# Substitutions in a minibinder against a POTRA domain-containing protein

The target was a POTRA domain-containing protein from a Verrucomicrobiota bacterium.

Target sequence: MVLFCAFIGDLSAADKIKINVRQSNAAIRRELLQLTPPGTSIEEVHSFLENRLYRDKEYSRIAGWPVRVSGASMIVALGRYYEARTLREAFFPFPTVVDATWRFDKQNKLRDIQVRRLVHGL

Starting binder sequence: DIIKIIILIDKLKELYPERYFAQRHIELVEEALARGGEGYEENKKKKKKWMKEYQETEYKIKNTEKELKKALNQ

A model of the two together, with the target as the first chain:
């Protein structure tokens, strides 16, 4: 029974959706909007962020929860990657963090997602 | 000095997440203040707290980055 053995070893990691952060910002935004479409409630989005989405381990906290005002935003880091921009960085690379912001209307329904990259280093 | 470079990079890896989180909180509290309404005074206090955390962390980062640049040019 291959299913049972794979279930013990791999399925807890496979329960989370990991976004490929090396895609363009537009591609990441489209993928996230398929998972949480416009009109999704803020509570459903939070449940998705907490339980279904893989979040970067070092930058893992969900900013903006619990909701304090109508139309609040929530921000999470989707992941990070390292790239050398100079010969020196080939030996000591610095991260680029990719995050996303879920933005809600006054009825706390999702209206848009914005993706950005935060480059670190010298 | 390669050991100094490694130490400085490790320090930045600890500091960068702290700056990131402080910045995200500042963004969110500024959005709340711009809307006004309930909790305005509480949000002003939160903004002051997170601005202080950001400034202290940014100061450490900038000094560490300056030292790293210097060490890499030796």
């Amino acid at each position: 029974m291959v299913l049972f053995c794979a279930f013990i070893g791999d399925l807890s990691a496979a329960d989370k959706i990991k976004i490929n952060v090396r895609q363009s910002n537009a591609a990441i935004r489209r993928e996230l909007l398929q998972l949480t479409p416009p009109g999704t409630s803020i509570e459903e989005v939070h449940s998705f962020l907490e339980n279904r989405l893989y979040r970067d381990k070092e930058y893992s906290r969900i900013a903006g929860w619990p909701v304090r005002v109508s139309g609040a935003s929530m921000i999470v880091a989707l992941g990070r990657y390292y790239e050398a921009r100079t010969l020196r960085e080939a030996f000591f690379p610095f991260p680029t963090v990719v995050d996303a912001t879920w933005r809600f209307d006054k009825q706390n329904k999702l209206r848009d997602i914005q993706v950005r990259r935060l480059v670190h280093g010298l | 000095d390669i050991i100094k470079i490694i130490i400085l990079i490790d320090k930045l890896k600890e500091l960068y997440p702290e700056r990131y989180f402080a910045q995200r909180h500042i963004e969110l509290v500024e959005e709340a203040l711009a809307r006004g309404g309930e909790g305005y005074e509480e949000n002003k206090k939160k903004k002051k707290k997170w601005m202080k955390e950001y400034q202290e962390t940014e100061y450490k980062i900038k000094n560490t980055e300056k030292e790293l640049k210097k060490a890499l040019n030796q």

All structures and binding outcomes here are computed predictions, with no measured affinities behind them.

## Candidate 1: F21P, E31Q

As a variant of the starting design, F21P with E31Q was a far weaker predicted binder. Binder Phe21 had rested against target Arg61, and binder Glu31 had formed a salt bridge with target Arg103. Proline can disrupt a helix and glutamine lacks the charge, but no reliable pose emerged to test either explanation.

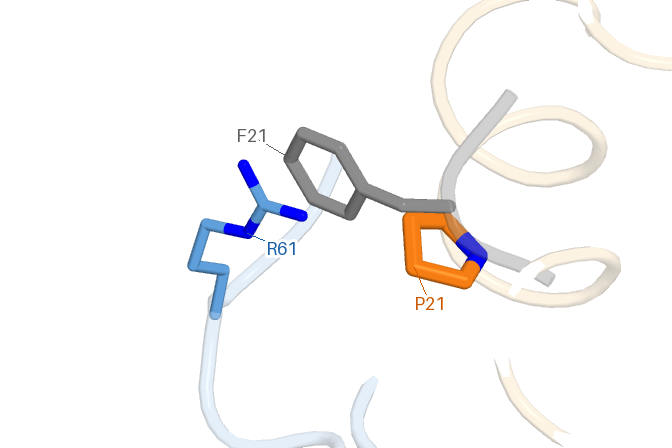
F21P near target Arg61, with the variant laid onto the earlier pose (old side chain gray, new orange, target blue). Dashes in these pictures mark polar contacts in a single prediction; only those that persist from model to model count as bonds in the text.

## Candidate 2: I9V, P17A, L28F

What I9V, P17A and L28F did was reduce predicted binding. Binder Leu28 had nestled against target Ala63, Ser73 and Ile75, whereas phenylalanine met Arg68 and Gly71 in a shifted pose, perhaps because the ring fitted the original site poorly. The smaller residues at binder positions 9 and 17 kept their partners.

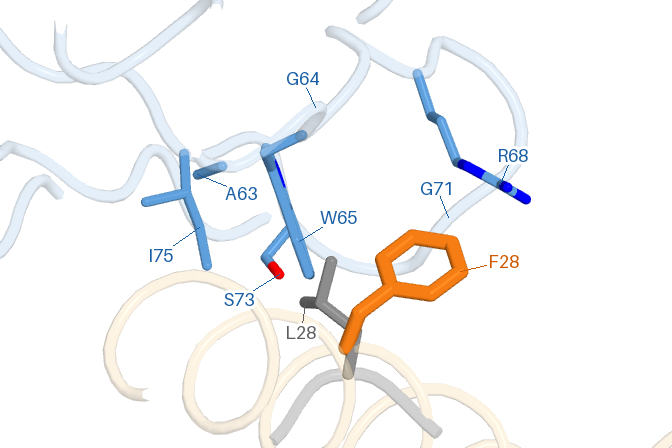
L28F with target Ala63, Arg68, Gly71, Ser73 and Ile75.

## Candidate 3: I9L, L12I, L72W

When I9L, L12I and L72W were introduced, predicted binding improved. Binder Leu9 reached target Phe94 as well as Phe92, while Ile12 stayed against Phe94. Binder Trp72 kept the leucine's contact with target Arg88 and added Phe92. Fuller coverage of these aromatic rings probably helped, and the candidate became the current lead.

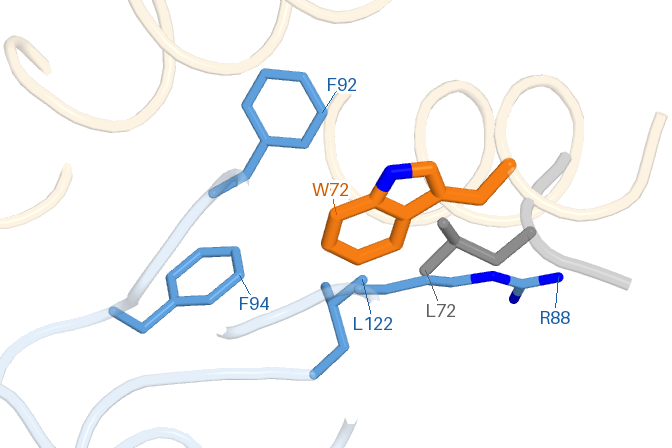
L72W with target Arg88, Phe92, Phe94 and Leu122.

## Candidate 4: E18Y, F21Y, R24Y, L28F

When E18Y, F21Y, R24Y and L28F were modeled, the complex was destabilized. Binder position 18 lost its salt bridge to target Arg61, although Tyr21 stayed beside that arginine. Binder Tyr24 kept target Ile75 but left Arg116, and Phe28 only grazed Ser73, again failing to reproduce leucine's fit.

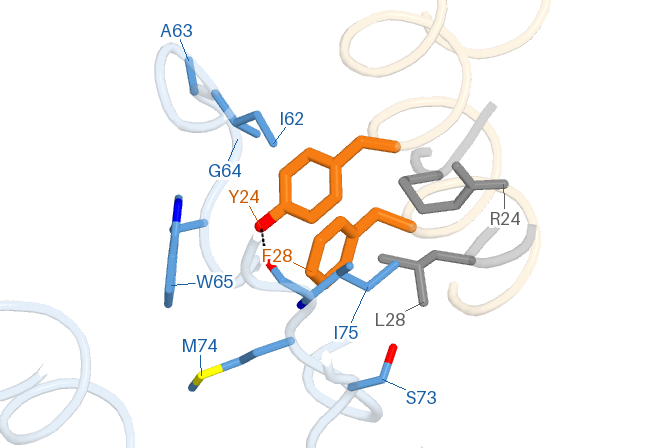
R24Y and L28F with target Ala63, Ser73 and Ile75.

## Candidate 5: Y16L, E18R, E27L

As a variant of the current lead, Y16L with E18R and E27L was a weaker predicted binder. Binder Leu16 kept target His120 but lost the tyrosine's contact with Phe94. Replacing the binder's glutamates removed salt bridges to target Arg61 and Arg116, plausibly a poor trade on an arginine-rich surface.

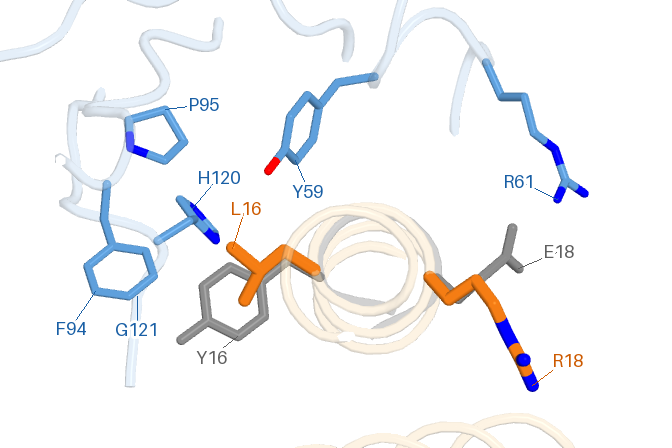
Y16L and E18R with target Arg61, Phe94, His120 and Gly121.

## Candidate 6: L9A, E18Y, E38Q

The effect of L9A, E18Y and E38Q was to reduce predicted binding sharply. Binder Ala9 hardly reached target Phe92 and Phe94, which leucine had covered, and the pose moved. Binder Tyr18 traded the salt bridge with target Arg61 for contact with Ile62. The binder's loop residue Glu38 had little contact to lose.

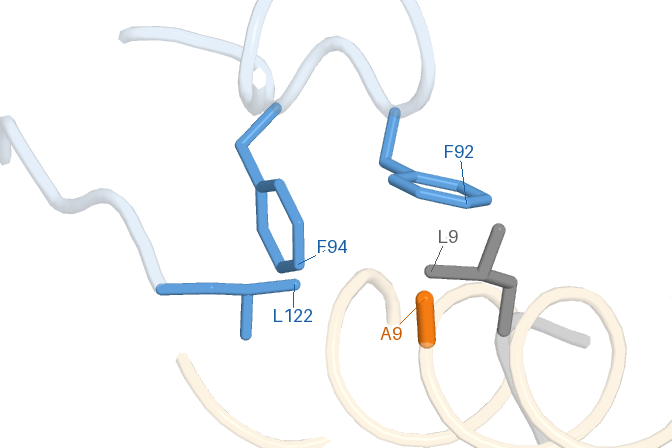
L9A with target Phe92, Phe94 and Leu122.

## Candidate 7: H25D, R35L

When H25D and R35L entered the current lead, predicted binding improved. Binder position 25 went from touching target Ala63 to forming a salt bridge with Arg61, while binder Glu18 lost its own bridge there. Binder Leu35 exchanged arginine's hydrogen bond to the target Gly71 backbone for nonpolar contact with Val69 and Gly71. Binder Glu31 also gained hydrogen bonds to target Ser73. Either substitution may have helped, and both were carried forward.

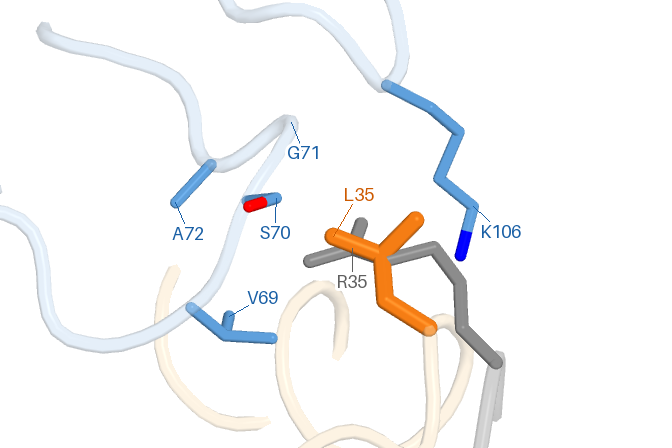
R35L with the target loop from Val69 to Ala72, and Lys106.

## Candidate 8: I5V, F21I, L35F

Modeling I5V, F21I and L35F greatly destabilized the complex. Binder Val5 lost target Phe92, and Ile21 only brushed target Tyr59 and Arg61, where phenylalanine had lain. Binder Phe35 slid from target Val69 toward Ser70. Shorter side chains at positions 5 and 21 probably left useful surface uncovered.

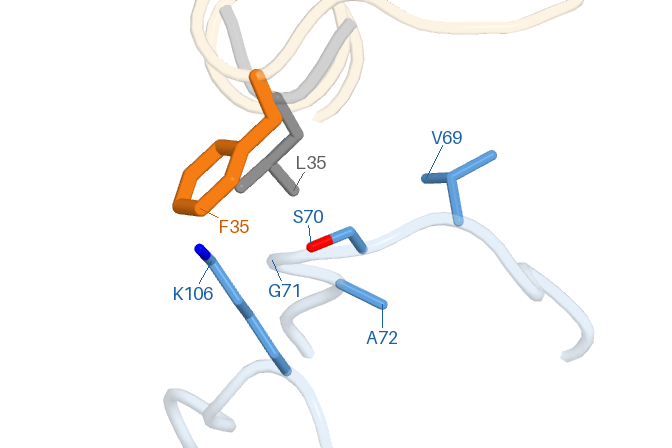
L35F with target Val69, Ser70 and Gly71.

## Candidate 9: Y16A, L28Y, E31W

The variant with Y16A, L28Y and E31W was a much weaker predicted binder than the current lead. Binder Ala16 lost target His120, and Tyr28 left leucine's site for target Gly64 and Arg68. Binder Trp31 lay along the target's Val69 loop, giving up the bonds to Ser73 and Arg103. The pose shifted, suggesting that the added bulk was poorly accommodated.

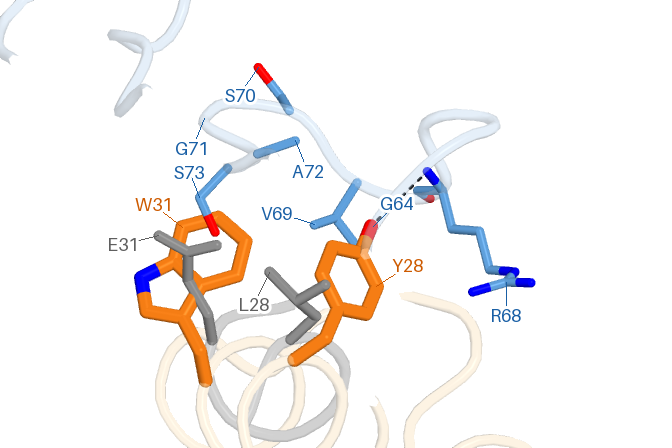
E31W and L28Y with target Gly64 and Arg68 through Ser73.

## Candidate 10: I12F, P17Y, Y20F

What I12F, P17Y and Y20F did was cut predicted binding substantially. Binder Phe12 kept target Phe94, and Tyr17 added target Glu58. Binder Phe20 touched more of the target's strands but lacked the hydroxyl that had bonded to target Asp99. That loss may have mattered, as may binder Trp72's separation from target Arg88 and Phe94.

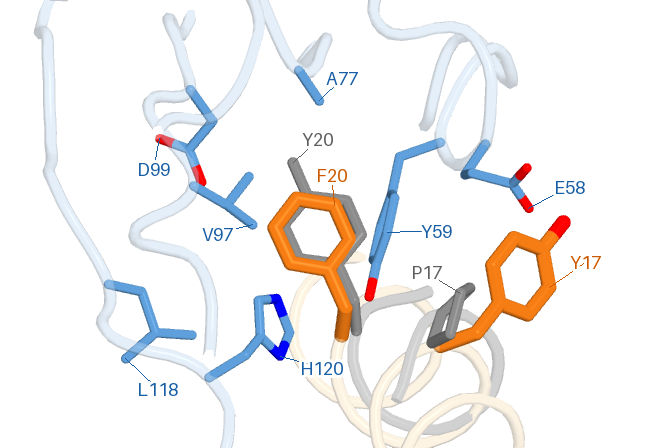
Y20F and P17Y with target Glu58, Tyr59, Val97 and Asp99.

## Candidate 11: I12L, K13H, Y16W, F21Y

When I12L, K13H, Y16W and F21Y were introduced, predicted binding improved. Binder His13 hydrogen-bonded to target Tyr82, where lysine had made no lasting contact. Binder Trp16 added target Pro95 to Phe94 and His120, although Leu12 lost Phe94.

Binder Tyr21 kept phenylalanine's contacts and added hydrogen bonds to the backbone of target Tyr59, Ser60 and Arg61. F21Y had also appeared in the weaker candidate 4, so any benefit may depend on its neighbors. All four substitutions passed into the current lead.

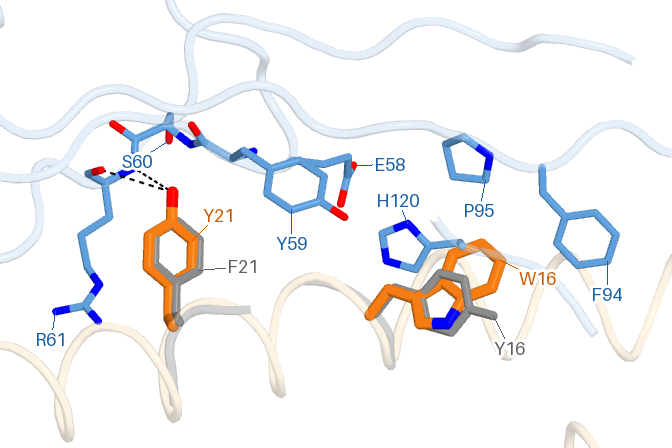
F21Y and Y16W with target Tyr59, Ser60, Arg61, Phe94, Pro95 and His120.

## Candidate 12: L9V, P17M

When L9V and P17M were modeled, the complex was strongly destabilized. Binder Val9 held target Phe92 but lost Phe94. Binder Met17 added target Val97 to Tyr59, yet the bond from binder His13 to target Tyr82 disappeared. Valine had reached Phe94 in candidate 2, so its shorter length was at most a partial explanation.

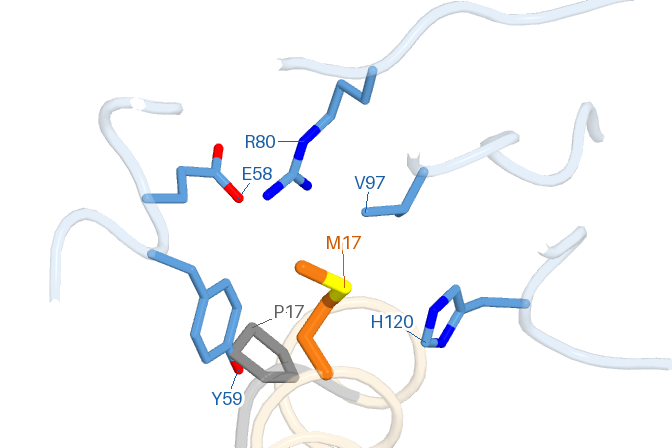
P17M with target Tyr59, Arg80 and Val97.

## Candidate 13: Y20V, E27W

As a variant of the current lead, Y20V with E27W was a far weaker predicted binder. Binder Val20 lost target Ala77 and the hydrogen bond to Asp99. Binder Trp27 spread over target Ile75, Arg116 and Leu118 but could not form glutamate's salt bridge. The added nonpolar contact apparently did not compensate for these losses.

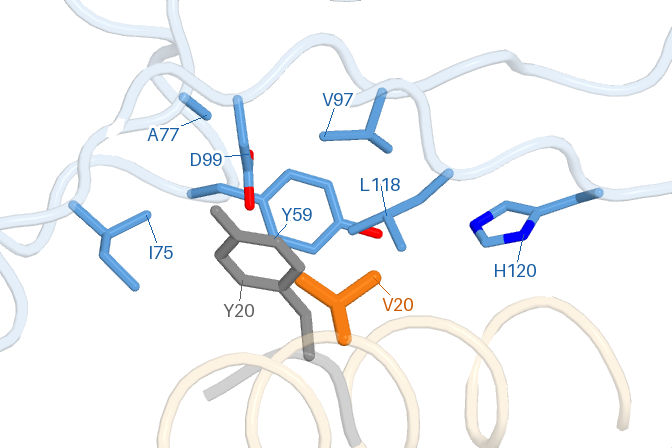
Y20V with target Tyr59, Ala77, Asp99 and Leu118.

## Candidate 14: Y21N, W72L

Together, Y21N and W72L reduced predicted binding. Binder Asn21 kept target Arg61 but lost Tyr59 and Ser60. Binder Leu72 retained target Arg88 and Phe92, without tryptophan's reach to Glu89, Phe94 and Leu122. Both sites seemed to benefit from a broad aromatic side chain.

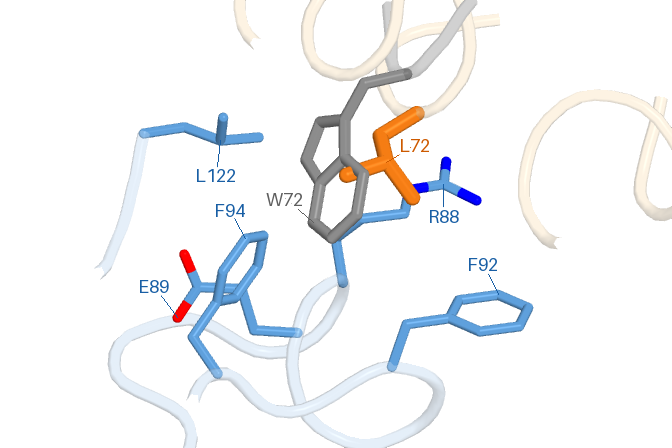
W72L with target Arg88, Glu89, Phe92, Phe94 and Leu122.

## Candidate 15: R24G, D25E

When R24G and D25E were introduced, predicted binding declined. Binder Arg24 had lain against target Ile75 and Arg116 despite the nearby like charge. Glycine gave up most of that contact and may have loosened the helix. Binder Glu25 met target Ala63 and the Gly64 backbone instead of bridging to Arg61, so conserving the charge did not conserve the interaction.

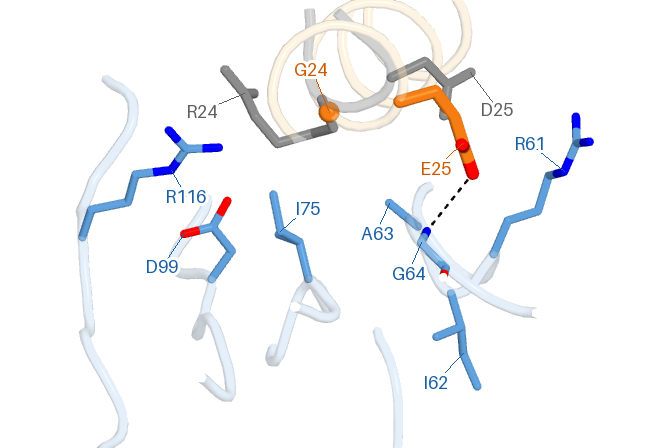
R24G and D25E with target Arg61, Ala63, Gly64, Ile75 and Arg116.

## Candidate 16: P17F, L35K, W72I

Modeling P17F, L35K and W72I greatly destabilized the complex. Binder Ile72 kept only target Phe92. Binder Lys35 bonded to the target Gly71 backbone but lost Val69, while Phe17 added target Val97 and His120. The pose shifted and binder Ile5 left target Phe92, so the extra bulk at position 17 may have displaced the helix.

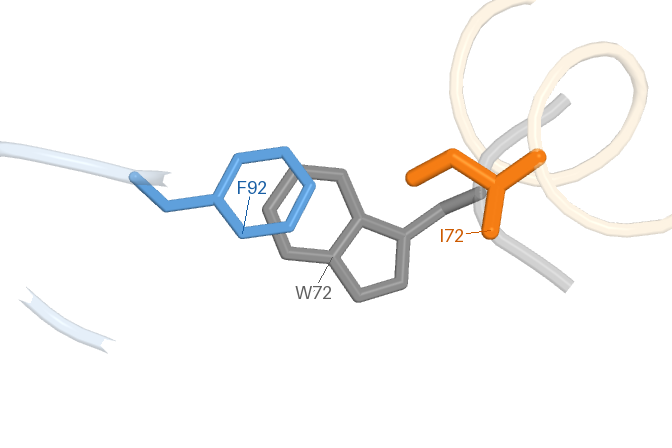
W72I with target Phe92, the old binder laid onto the new pose.

## The final design

Candidate 11 was the best overall, with a confidently modeled interface and far better predicted binding than the start. It carried I9L, K13H, Y16W, F21Y, H25D, R35L and L72W, with position 12 back at leucine.

Final binder sequence: DIIKIIILLDKLHELWPERYYAQRDIELVEEALALGGEGYEENKKKKKKWMKEYQETEYKIKNTEKELKKAWNQ

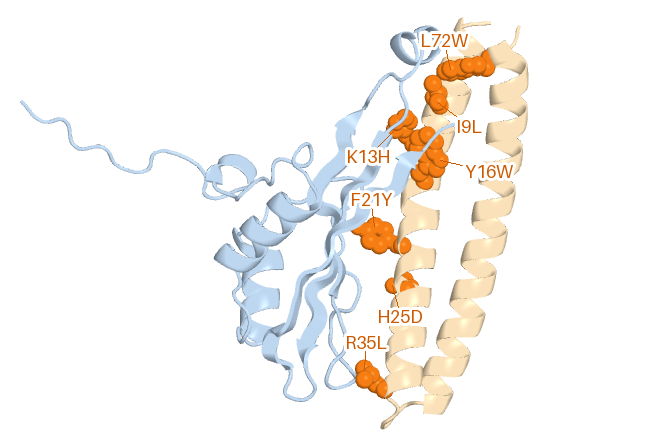
The final complex, with the target pale blue, the binder pale orange and side chains that differ from the start as orange spheres.

## What this target wants from a binder

Substitutions always came in groups, so preferences at single positions are inferences. The predictions favored nonpolar coverage of the target surface around Phe92 and Phe94, supplied by binder Ile5, Leu9 and Leu68 and by large tryptophan rings at 16 and 72. They also favored side chains that pair a ring with hydrogen bonding: binder His13 to target Tyr82, Tyr20 to target Asp99, and Tyr21 to the target's Tyr59–Arg61 backbone.

Farther along the first helix, binder Asp25, Glu27 and Glu31 matched target Arg61, Arg116 and Arg103, respectively. Binder Arg24 and Leu28 covered target Ile75, and Leu35 suited the target's Val69 loop.

The predictions disfavored aromatic rings at binder positions 28 and 35, replacing Pro17, shrinking the side chains at 9, 16, 20, 21 or 72, and trading the glutamates at 27 and 31 for uncharged residues. Extra contact tended not to pay when established hydrogen bonds or salt bridges were lost with nothing comparable in their place.